# Mutating a nanobody against a TfoX N-terminal domain protein

Target, a TfoX N-terminal domain-containing protein from Pseudolysinimonas (possibly a single domain of it): MTDAMSEFDKVVETLGPEVERRKMMGSPILMRDGKMVACLNGDLLAVKLGRNRPEHAEALKVPGAATWSPQPSRRGFTDWVGMPLAASGVWLDWVRTAIDLADEAALTAASKPAKPRTGKPGGGGGGGGI

Starting nanobody: QVQLVESGGSLVQPGGSLRLSCAASGRTDSTYAYGWFRQAPGKEREFVAAINVNIGLINYADSAKGRFTLSRDNTKNTVYLQMNSLKPDDTAVYYCAAANGSLRYGRLKNVAYWGQGTQVTVSS

Computed backbone of the complex, before any changes:
């Protein structure tokens, strides 16, 4: 017997302190150092992979996966990929990938001077970095 | 608990090709990341390529992109590194690595198991 919350709970248990579980508007979410990396919406696990990244394109090959948005009218070109419960066997690995991408984005942002924001995506702020 | 055995290192001329193999044995059910690192004399060990075997996601170092291809034989618990268009700068000991953590872009501290290394020498 499989249900989405049970499979999500297994992912959270395995990750332990790597993520922080929260709720957003009634949906469970996973946070990594202040950034949302996953959201469980009904039977769908959405992971943040970045709309132009190879990881995003690879995730869309998972059977039943599709781009996802918190706003249903905007499920076209987004940073998020939603994965159905039938693919729960790979949920952990894709959340781990989202964590890695969040960490890498944070390292890029930290190598730039601290900034407020007219900034572009990629960790916010302006200035150069490493 | 996991043993990694590399093979395929050799002396080749510039422009040549080699295929490295890494056979994994033991309790491999907890190690999902496999990859290759290399170390030239006097240099730090550096990332070459890695795969998450559960989802098939592969990442390459910039120096490897376009010339090296990582692949996996699921039935033999073996990962391969096909190296084409070899340059003298590719001369190094190549090490297979396994982890229960990310190996993306040189996360060396996450490596749980190393192979013995196989020497690749590119020389005219």
């Amino acid at each position: 017997m499989t249900d989405a919350m049970s499979e999500f709970d297994k992912v959270v248990e395995t990750l332990g302190p790597e993520v922080e579980r929260r709720k957003m508007m009634g949906s469970p979410i996973l946070m990594r150092d202040g950034k949302m990396v996953a959201c469980l919406n009904g039977d769908l696990l959405a992971v943040k992979l970045g709309r132009n990244r190879p990881e995003h394109a690879e995730a869309l090959k998972v059977p039943g996966a599709a781009t996802w948005s918190p706003q249903p009218s905007r499920r076209g070109f987004t940073d998020w990929v939603g994965m159905p419960l039938a693919a729960s066997g790979v949920w952990l690995d894709w959340v781990r990938t989202a964590i890695d991408l969040a960490d890498e984005a944070a390292l890029t942002a930290a190598s730039k001077p601290a900034k407020p924001r007219t900034g572009k995506p990629g960790g916010g702020g302006g200035g150069g970095g490493i | 608990q996991v043993q990694l055995v590399e093979s395929g290192g050799s002396l080749v001329q510039p422009g040549g090709s080699l295929r490295l193999s890494c056979a994994a044995s033991g309790r491999t059910d907890s190690t999902y990341a496999y990859g290759w690192f290399r170390q030239a004399p006097g240099k730090e060990r550096e990332f070459v390529a890695a795969i998450n075997v559960n989802i098939g996601l592969i990442n390459y170092a910039d120096s490897a992109k376009g010339r090296f291809t990582l692949s996996r034989d699921n039935t033999k618990n073996t990962v391969y590194l096909q190296m084409n268009s070899l340059k003298p700068d590719d001369t190094a000991v190549y090490y297979c690595a396994a982890a229960n953590g990310s190996l993306r872009y040189g996360r060396l501290k996450n490596v749980a198991y190393w192979g013995q290394g196989t020497q690749v020498t590119v020389s005219s």

The site is largely helical and acidic, including target Glu55, Glu58, Asp93, Asp100, Asp103 and Glu104, with hydrophobic surface at Val90 and Trp94. The nanobody's CDR2 lies near target Asp93, and CDR3 near target Asp100 and Glu104.

No experiment stands behind these structures or outcomes; all are computed. Each variant mutates the template, the best nanobody so far, and is compared with it. Numbering is sequential along each chain, not by an antibody scheme.

## Tyr105 to Arg, Gly106 to Thr, Arg107 to Lys

In CDR3, Tyr105 packs against target Glu104, Arg107 forms a salt bridge with it, and Gly106 has no stable contact. With these mutations, predicted binding is up, and the variant becomes the template.

Lys107 pairs with target Asp100 and Asp103, despite the like charge of target Arg32 nearby. Thr106 rests against target Glu104 and Leu107, Arg105 only grazes Glu104, and binder Leu57 gains contact with target Trp94. Better charge pairing and packing may both contribute.

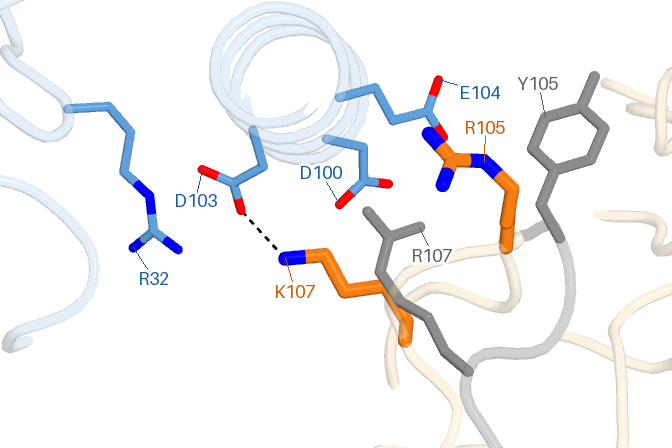
Arg107 to Lys and Tyr105 to Arg near target Arg32, Asp100, Asp103 and Glu104, with old side chains gray, new ones orange and target residues blue. Throughout, dashed lines are the polar contacts of just the one model drawn; the text goes by what most predictions agree on, which may be fewer bonds.

## Thr31 to Val, Tyr32 to Ala

In CDR1, Thr31 makes no lasting contact and Tyr32 brushes target Arg96. The predicted consequence is strengthened binding, and both mutations carry forward.

Their own contacts hardly change, but binder Asn54 gains a hydrogen bond to the backbone of target Gly89. Any benefit may be indirect, through the seating of CDR2.

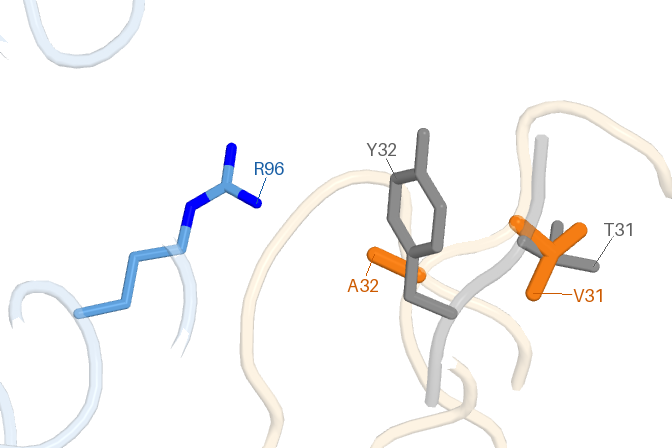
Tyr32 to Ala and Thr31 to Val, with target Arg96.

## Lys107 to Arg, Leu108 to Glu

Lys107 bridges target Asp100 and Asp103, while Leu108 has no steady partner. This variant's predicted affinity rises above the template's, which it replaces.

Arg107 keeps the same partners and Glu108 finds none, so the contacts leave the gain unexplained. Arginine's broad guanidinium group may suit the aspartates better.

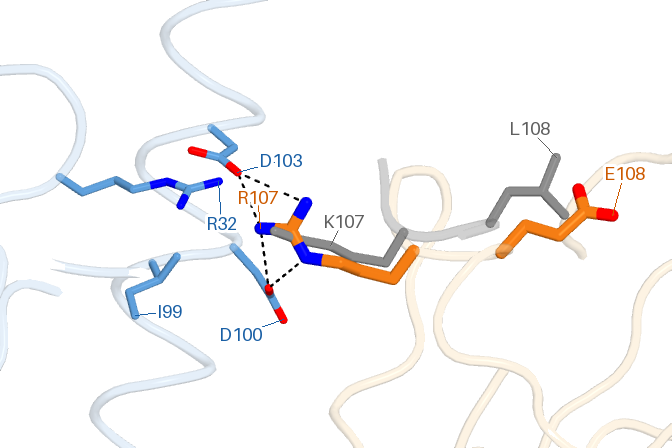
Lys107 to Arg and Leu108 to Glu, with target Arg32, Asp100 and Asp103.

## Asn54 to Lys, Ser102 to Lys

Asn54 hydrogen-bonds to and packs against target Asp93; Ser102 hydrogen-bonds to target Asp100. With both lysines, the nanobody is predicted to bind far less readily.

No reliable pose emerges. Although the charges complement the target, lysine may be too long to replace these close hydrogen bonds.

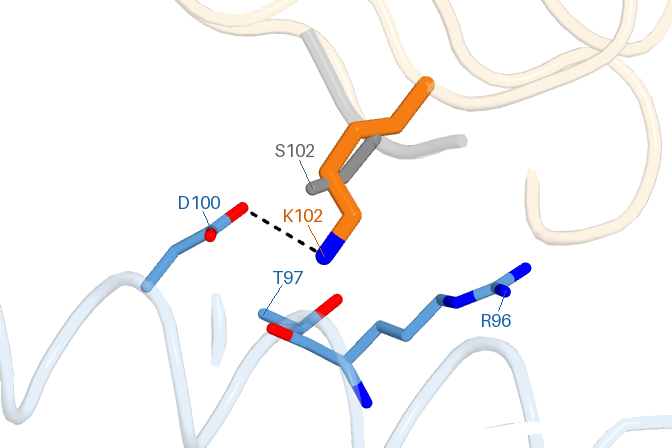
Ser102 to Lys, with target Arg96, Thr97 and Asp100.

## Asn54 to Met, Ser102 to Asn, Thr106 to Ile

Asn54 and Ser102 bond to target Asp93 and Asp100, and Thr106 now only skims target Glu104 and Leu107. Should all three change, recognition is expected to deteriorate sharply.

The placement becomes uncertain. Methionine cannot donate asparagine's hydrogen bond, and the larger residue at 102 may fit poorly.

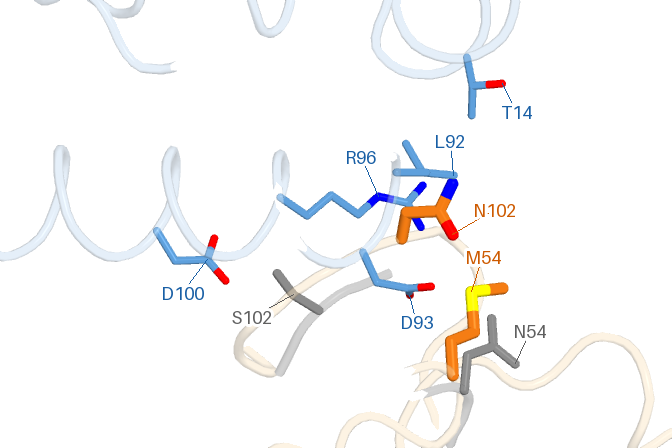
Ser102 to Asn and Asn54 to Met, overlaid on the template's pose near target Asp93, Arg96 and Asp100.

## Asn54 to Arg, Leu57 to Arg

Asn54 engages target Asp93, and Leu57 packs against target Glu55, Glu58 and Trp94. Modelled binding goes down steeply.

The complex has no dependable pose. Acidic neighbours apparently do not suffice to accommodate arginines, perhaps because shape matters more along CDR2.

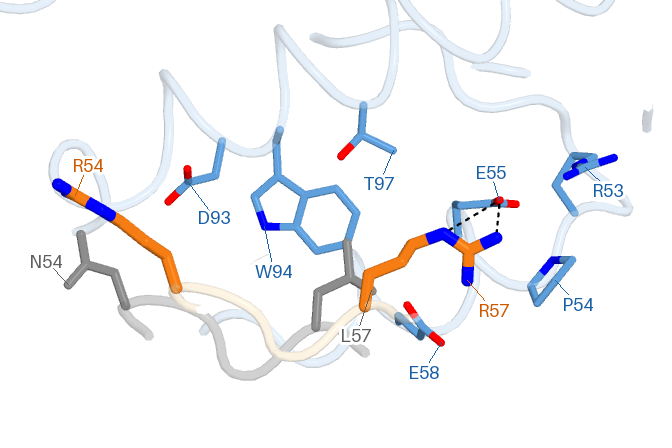
Leu57 to Arg and Asn54 to Arg, with target Glu55, Glu58, Asp93 and Trp94.

## Ile55 to Thr, Ser102 to Leu

Ile55 lies against target Val90, Asp93 and Trp94, while Ser102 bonds to target Asp100. Predicted binding is far below the template's.

No convincing arrangement is found. Threonine offers less hydrophobic surface and leucine lacks serine's hydroxyl; either could be costly.

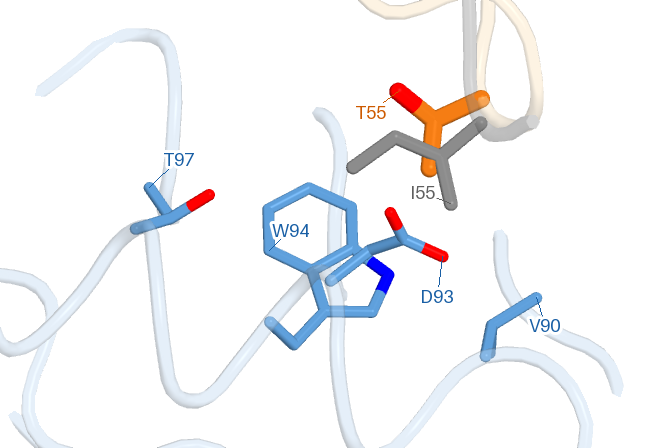
Ile55 to Thr, overlaid on the template's pose near target Val90, Asp93 and Trp94.

## Leu57 to Tyr, Arg104 to Tyr

Leu57 contacts target Glu55, Glu58 and Trp94. Arg104, though close to target Arg53, forms salt bridges with target Glu55 and Glu104 and packs against Asp100. The computed consequence is greatly weakened binding.

The pose is unresolved. Tyrosine cannot replace the salt bridges, and its ring may crowd position 57.

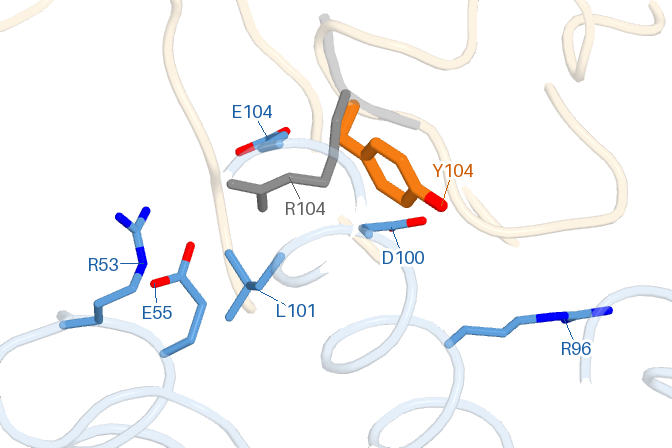
Arg104 to Tyr, overlaid on the template's pose near target Arg53, Glu55, Asp100 and Glu104.

## Arg104 to Phe, Arg107 to Ser

Arg104 pairs with target Glu55 and Glu104, and Arg107 with target Asp100 and Asp103. This variant's predicted affinity sinks far below the template's.

Phe104 retains only packing against target Asp100, and Ser107 has no stable contact. The pose shifts, and binder Asn52 loses its hydrogen bond to target Asp93. The arginines probably help position the whole nanobody.

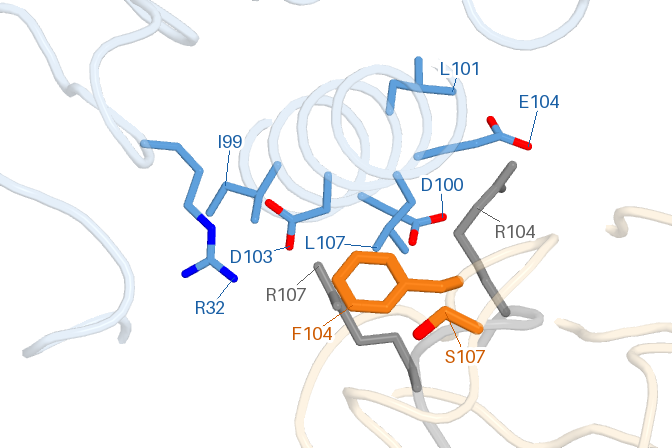
Arg104 to Phe and Arg107 to Ser, with target Asp100, Asp103 and Glu104.

## Asn52 to Ile, Leu57 to Tyr, Arg105 to Ser

Asn52 bonds to target Asp93, Leu57 packs against target Glu55, Glu58 and Trp94, and Arg105 grazes target Glu104. The nanobody is now expected to bind much less readily.

It has no trustworthy pose. A missing hydrogen bond at 52 and extra bulk at 57 are plausible causes.

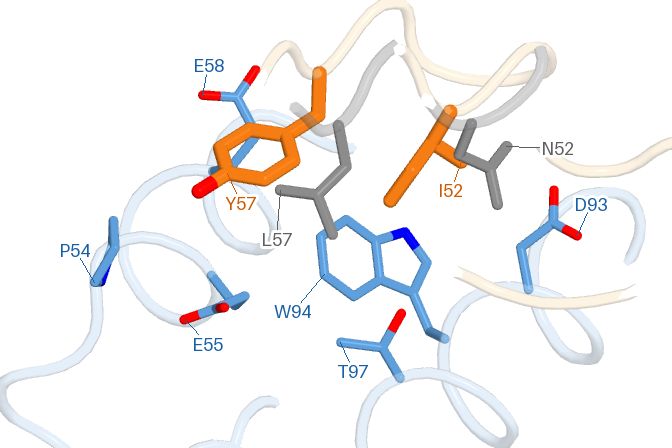
Leu57 to Tyr and Asn52 to Ile, with target Glu55, Glu58, Asp93 and Trp94.

## Asn54 to Ser, Asn100 to Asp, Thr106 to Gly

Asn54 bonds to and packs against target Asp93. Binder Asn100 lightly touches target Arg96, as Thr106 does target Glu104 and Leu107. With these mutations, predicted recognition deteriorates greatly.

Ser54 keeps the hydrogen bond without the packing, and both CDR3 positions lose their faint contacts. These losses seem small for the effect; the added negative charge or a looser loop may contribute.

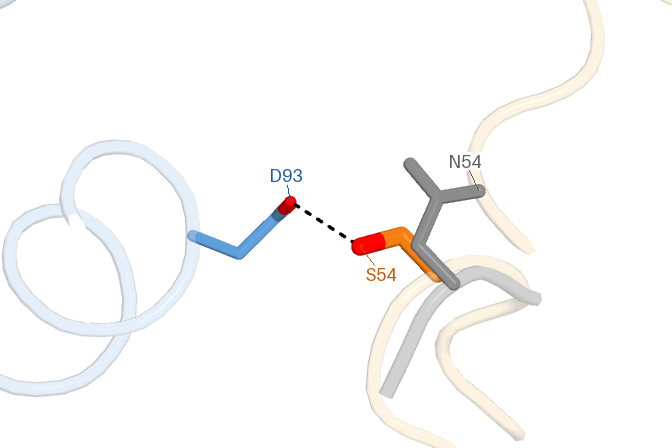
Asn54 to Ser beside target Asp93, with the template overlaid on the new pose.

## Ser102 to Arg, Thr106 to Asn

Ser102 hydrogen-bonds to target Asp100, and Thr106 skims target Glu104 and Leu107. Computed binding goes down sharply.

Arg102 forms a salt bridge with target Asp100 and packs against it, Arg96 and Thr97. However, Asn106 has no steady contact, and binder Arg107 stops packing against that aspartate. The two arginines may compete for it.

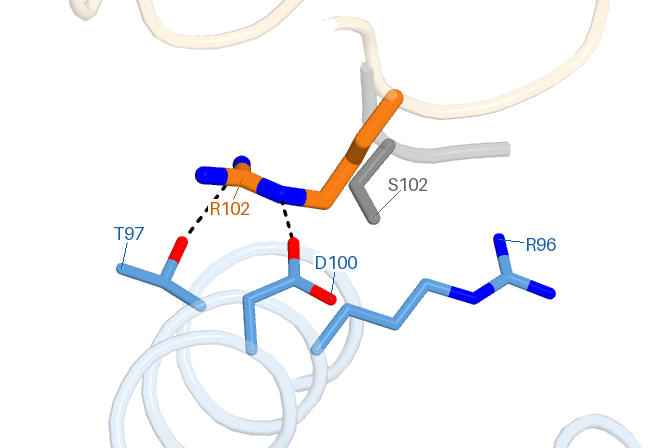
Ser102 to Arg, with target Arg96, Thr97 and Asp100.

## Thr106 to Ile, Arg107 to His

Thr106 brushes target Glu104 and Leu107, while Arg107 bridges target Asp100 and Asp103. Predicted binding is down by a wide margin.

Ile106 packs against target Asp103 and Leu107, and His107 hydrogen-bonds to and packs against target Asp100. These contacts probably cannot repay the salt bridges, which a mostly neutral histidine does not form.

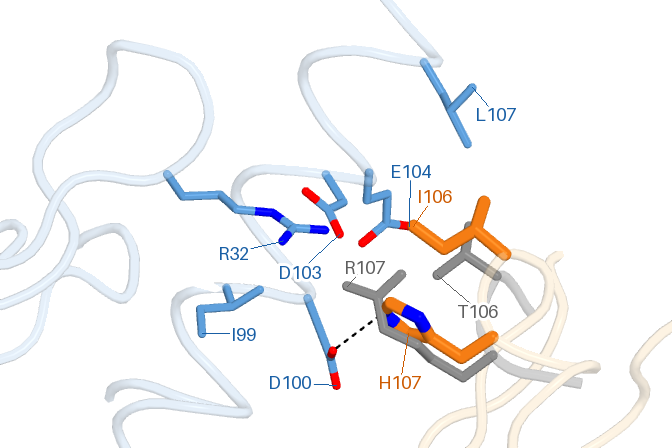
Arg107 to His and Thr106 to Ile, with target Asp100, Asp103 and Leu107.

## Leu57 to Asn, Arg107 to Tyr

Leu57 rests on target Glu55, Glu58 and Trp94; Arg107 pairs with target Asp100 and Asp103. The expected consequence is much weaker binding.

No pose is credible, perhaps because hydrophobic packing and a positive charge disappear together.

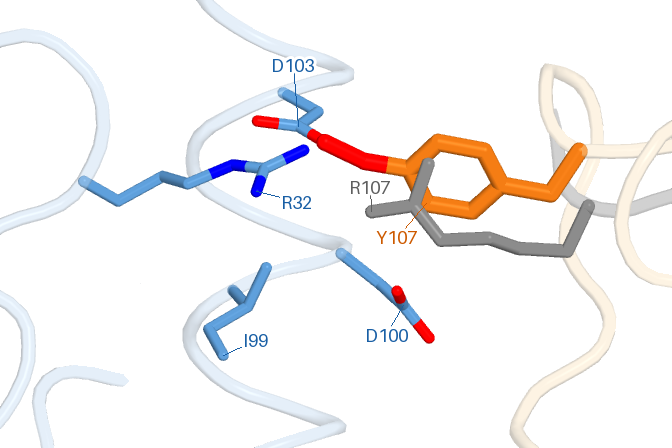
Arg107 to Tyr, with target Arg32, Asp100 and Asp103.

## Val31 to Thr, Asn54 to Ser

Val31 has no lasting contact, and Asn54 both bonds to and packs against target Asp93. This variant's predicted affinity falls below the template's.

Thr31 also lacks a partner, and Ser54 again keeps only the hydrogen bond. Lost packing may explain the decline, though position 31 could act indirectly. The drop is milder than with the earlier Ser54 variant, which casts suspicion on that variant's CDR3 mutations.

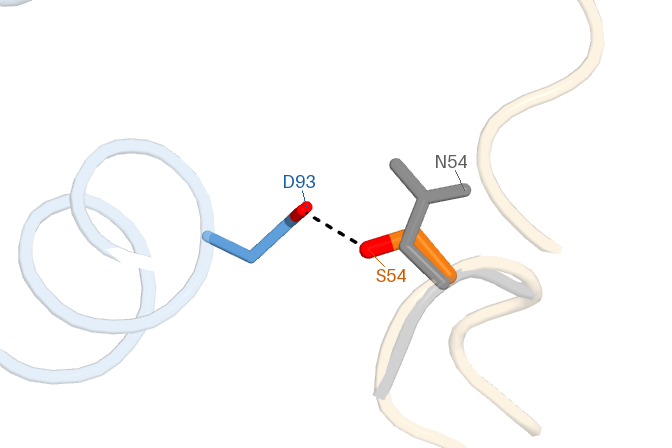
Asn54 to Ser, with target Asp93.

## Ile55 to Arg, Arg104 to Lys

Ile55 packs against target Val90, Asp93 and Trp94, and Arg104 bridges target Glu55 and Glu104. Modelled as a pair, these mutations leave the nanobody binding far less readily.

The pose is uncertain. Arginine likely suits the hydrophobic patch poorly, so this result cannot show whether lysine would serve at 104.

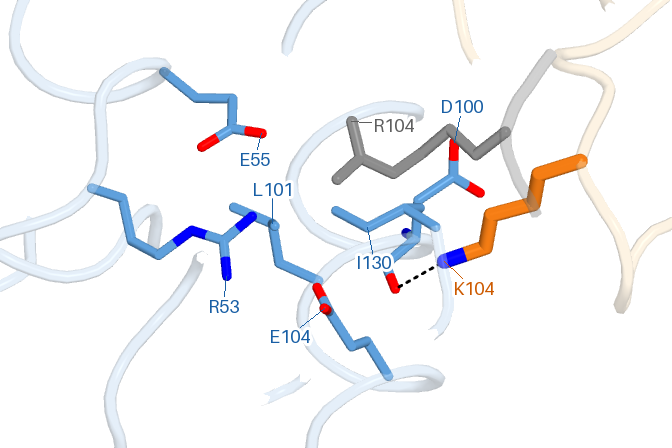
Arg104 to Lys, with target Arg53, Glu55, Asp100 and Glu104.

## The final design and the target's preferences

The best design overall is the template established by Lys107 to Arg and Leu108 to Glu: QVQLVESGGSLVQPGGSLRLSCAASGRTDSVAAYGWFRQAPGKEREFVAAINVNIGLINYADSAKGRFTLSRDNTKNTVYLQMNSLKPDDTAVYYCAAANGSLRRTREKNVAYWGQGTQVTVSS

It differs from the start at Val31, Ala32, Arg105, Thr106 and Glu108. Its interface is modelled with confidence, and its predicted binding is far stronger.

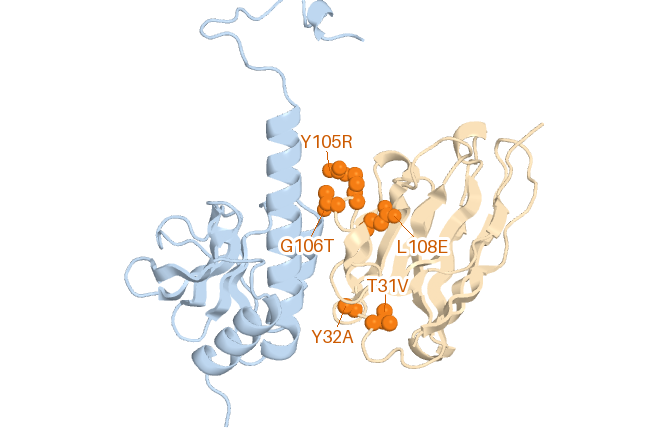
The final complex, with the target pale blue, the nanobody pale orange and side chains that differ from the start as orange spheres.

The predictions favor compact hydrogen-bond donors against the target's aspartates: binder Asn52 and Asn54 at Asp93, and Ser102 at Asp100. They favor aliphatic side chains at binder 55 and 57, with Ile55 on target Val90 and Trp94, and Leu57 between target Trp94, Glu55 and Glu58. They also favor long, positive side chains in CDR3, with Arg104 reaching target Glu55 and Glu104, and Arg107 reaching target Asp100 and Asp103.

Since mutations always came in groups, individual effects remain inferences. The predictions argue against enlarging binder 54 or 102, placing polar or aromatic residues at 57 or polar ones at 55, and removing the charge at 104 or 107. Even on this acidic surface, they do not reward extra positive charge that displaces a close-fitting contact.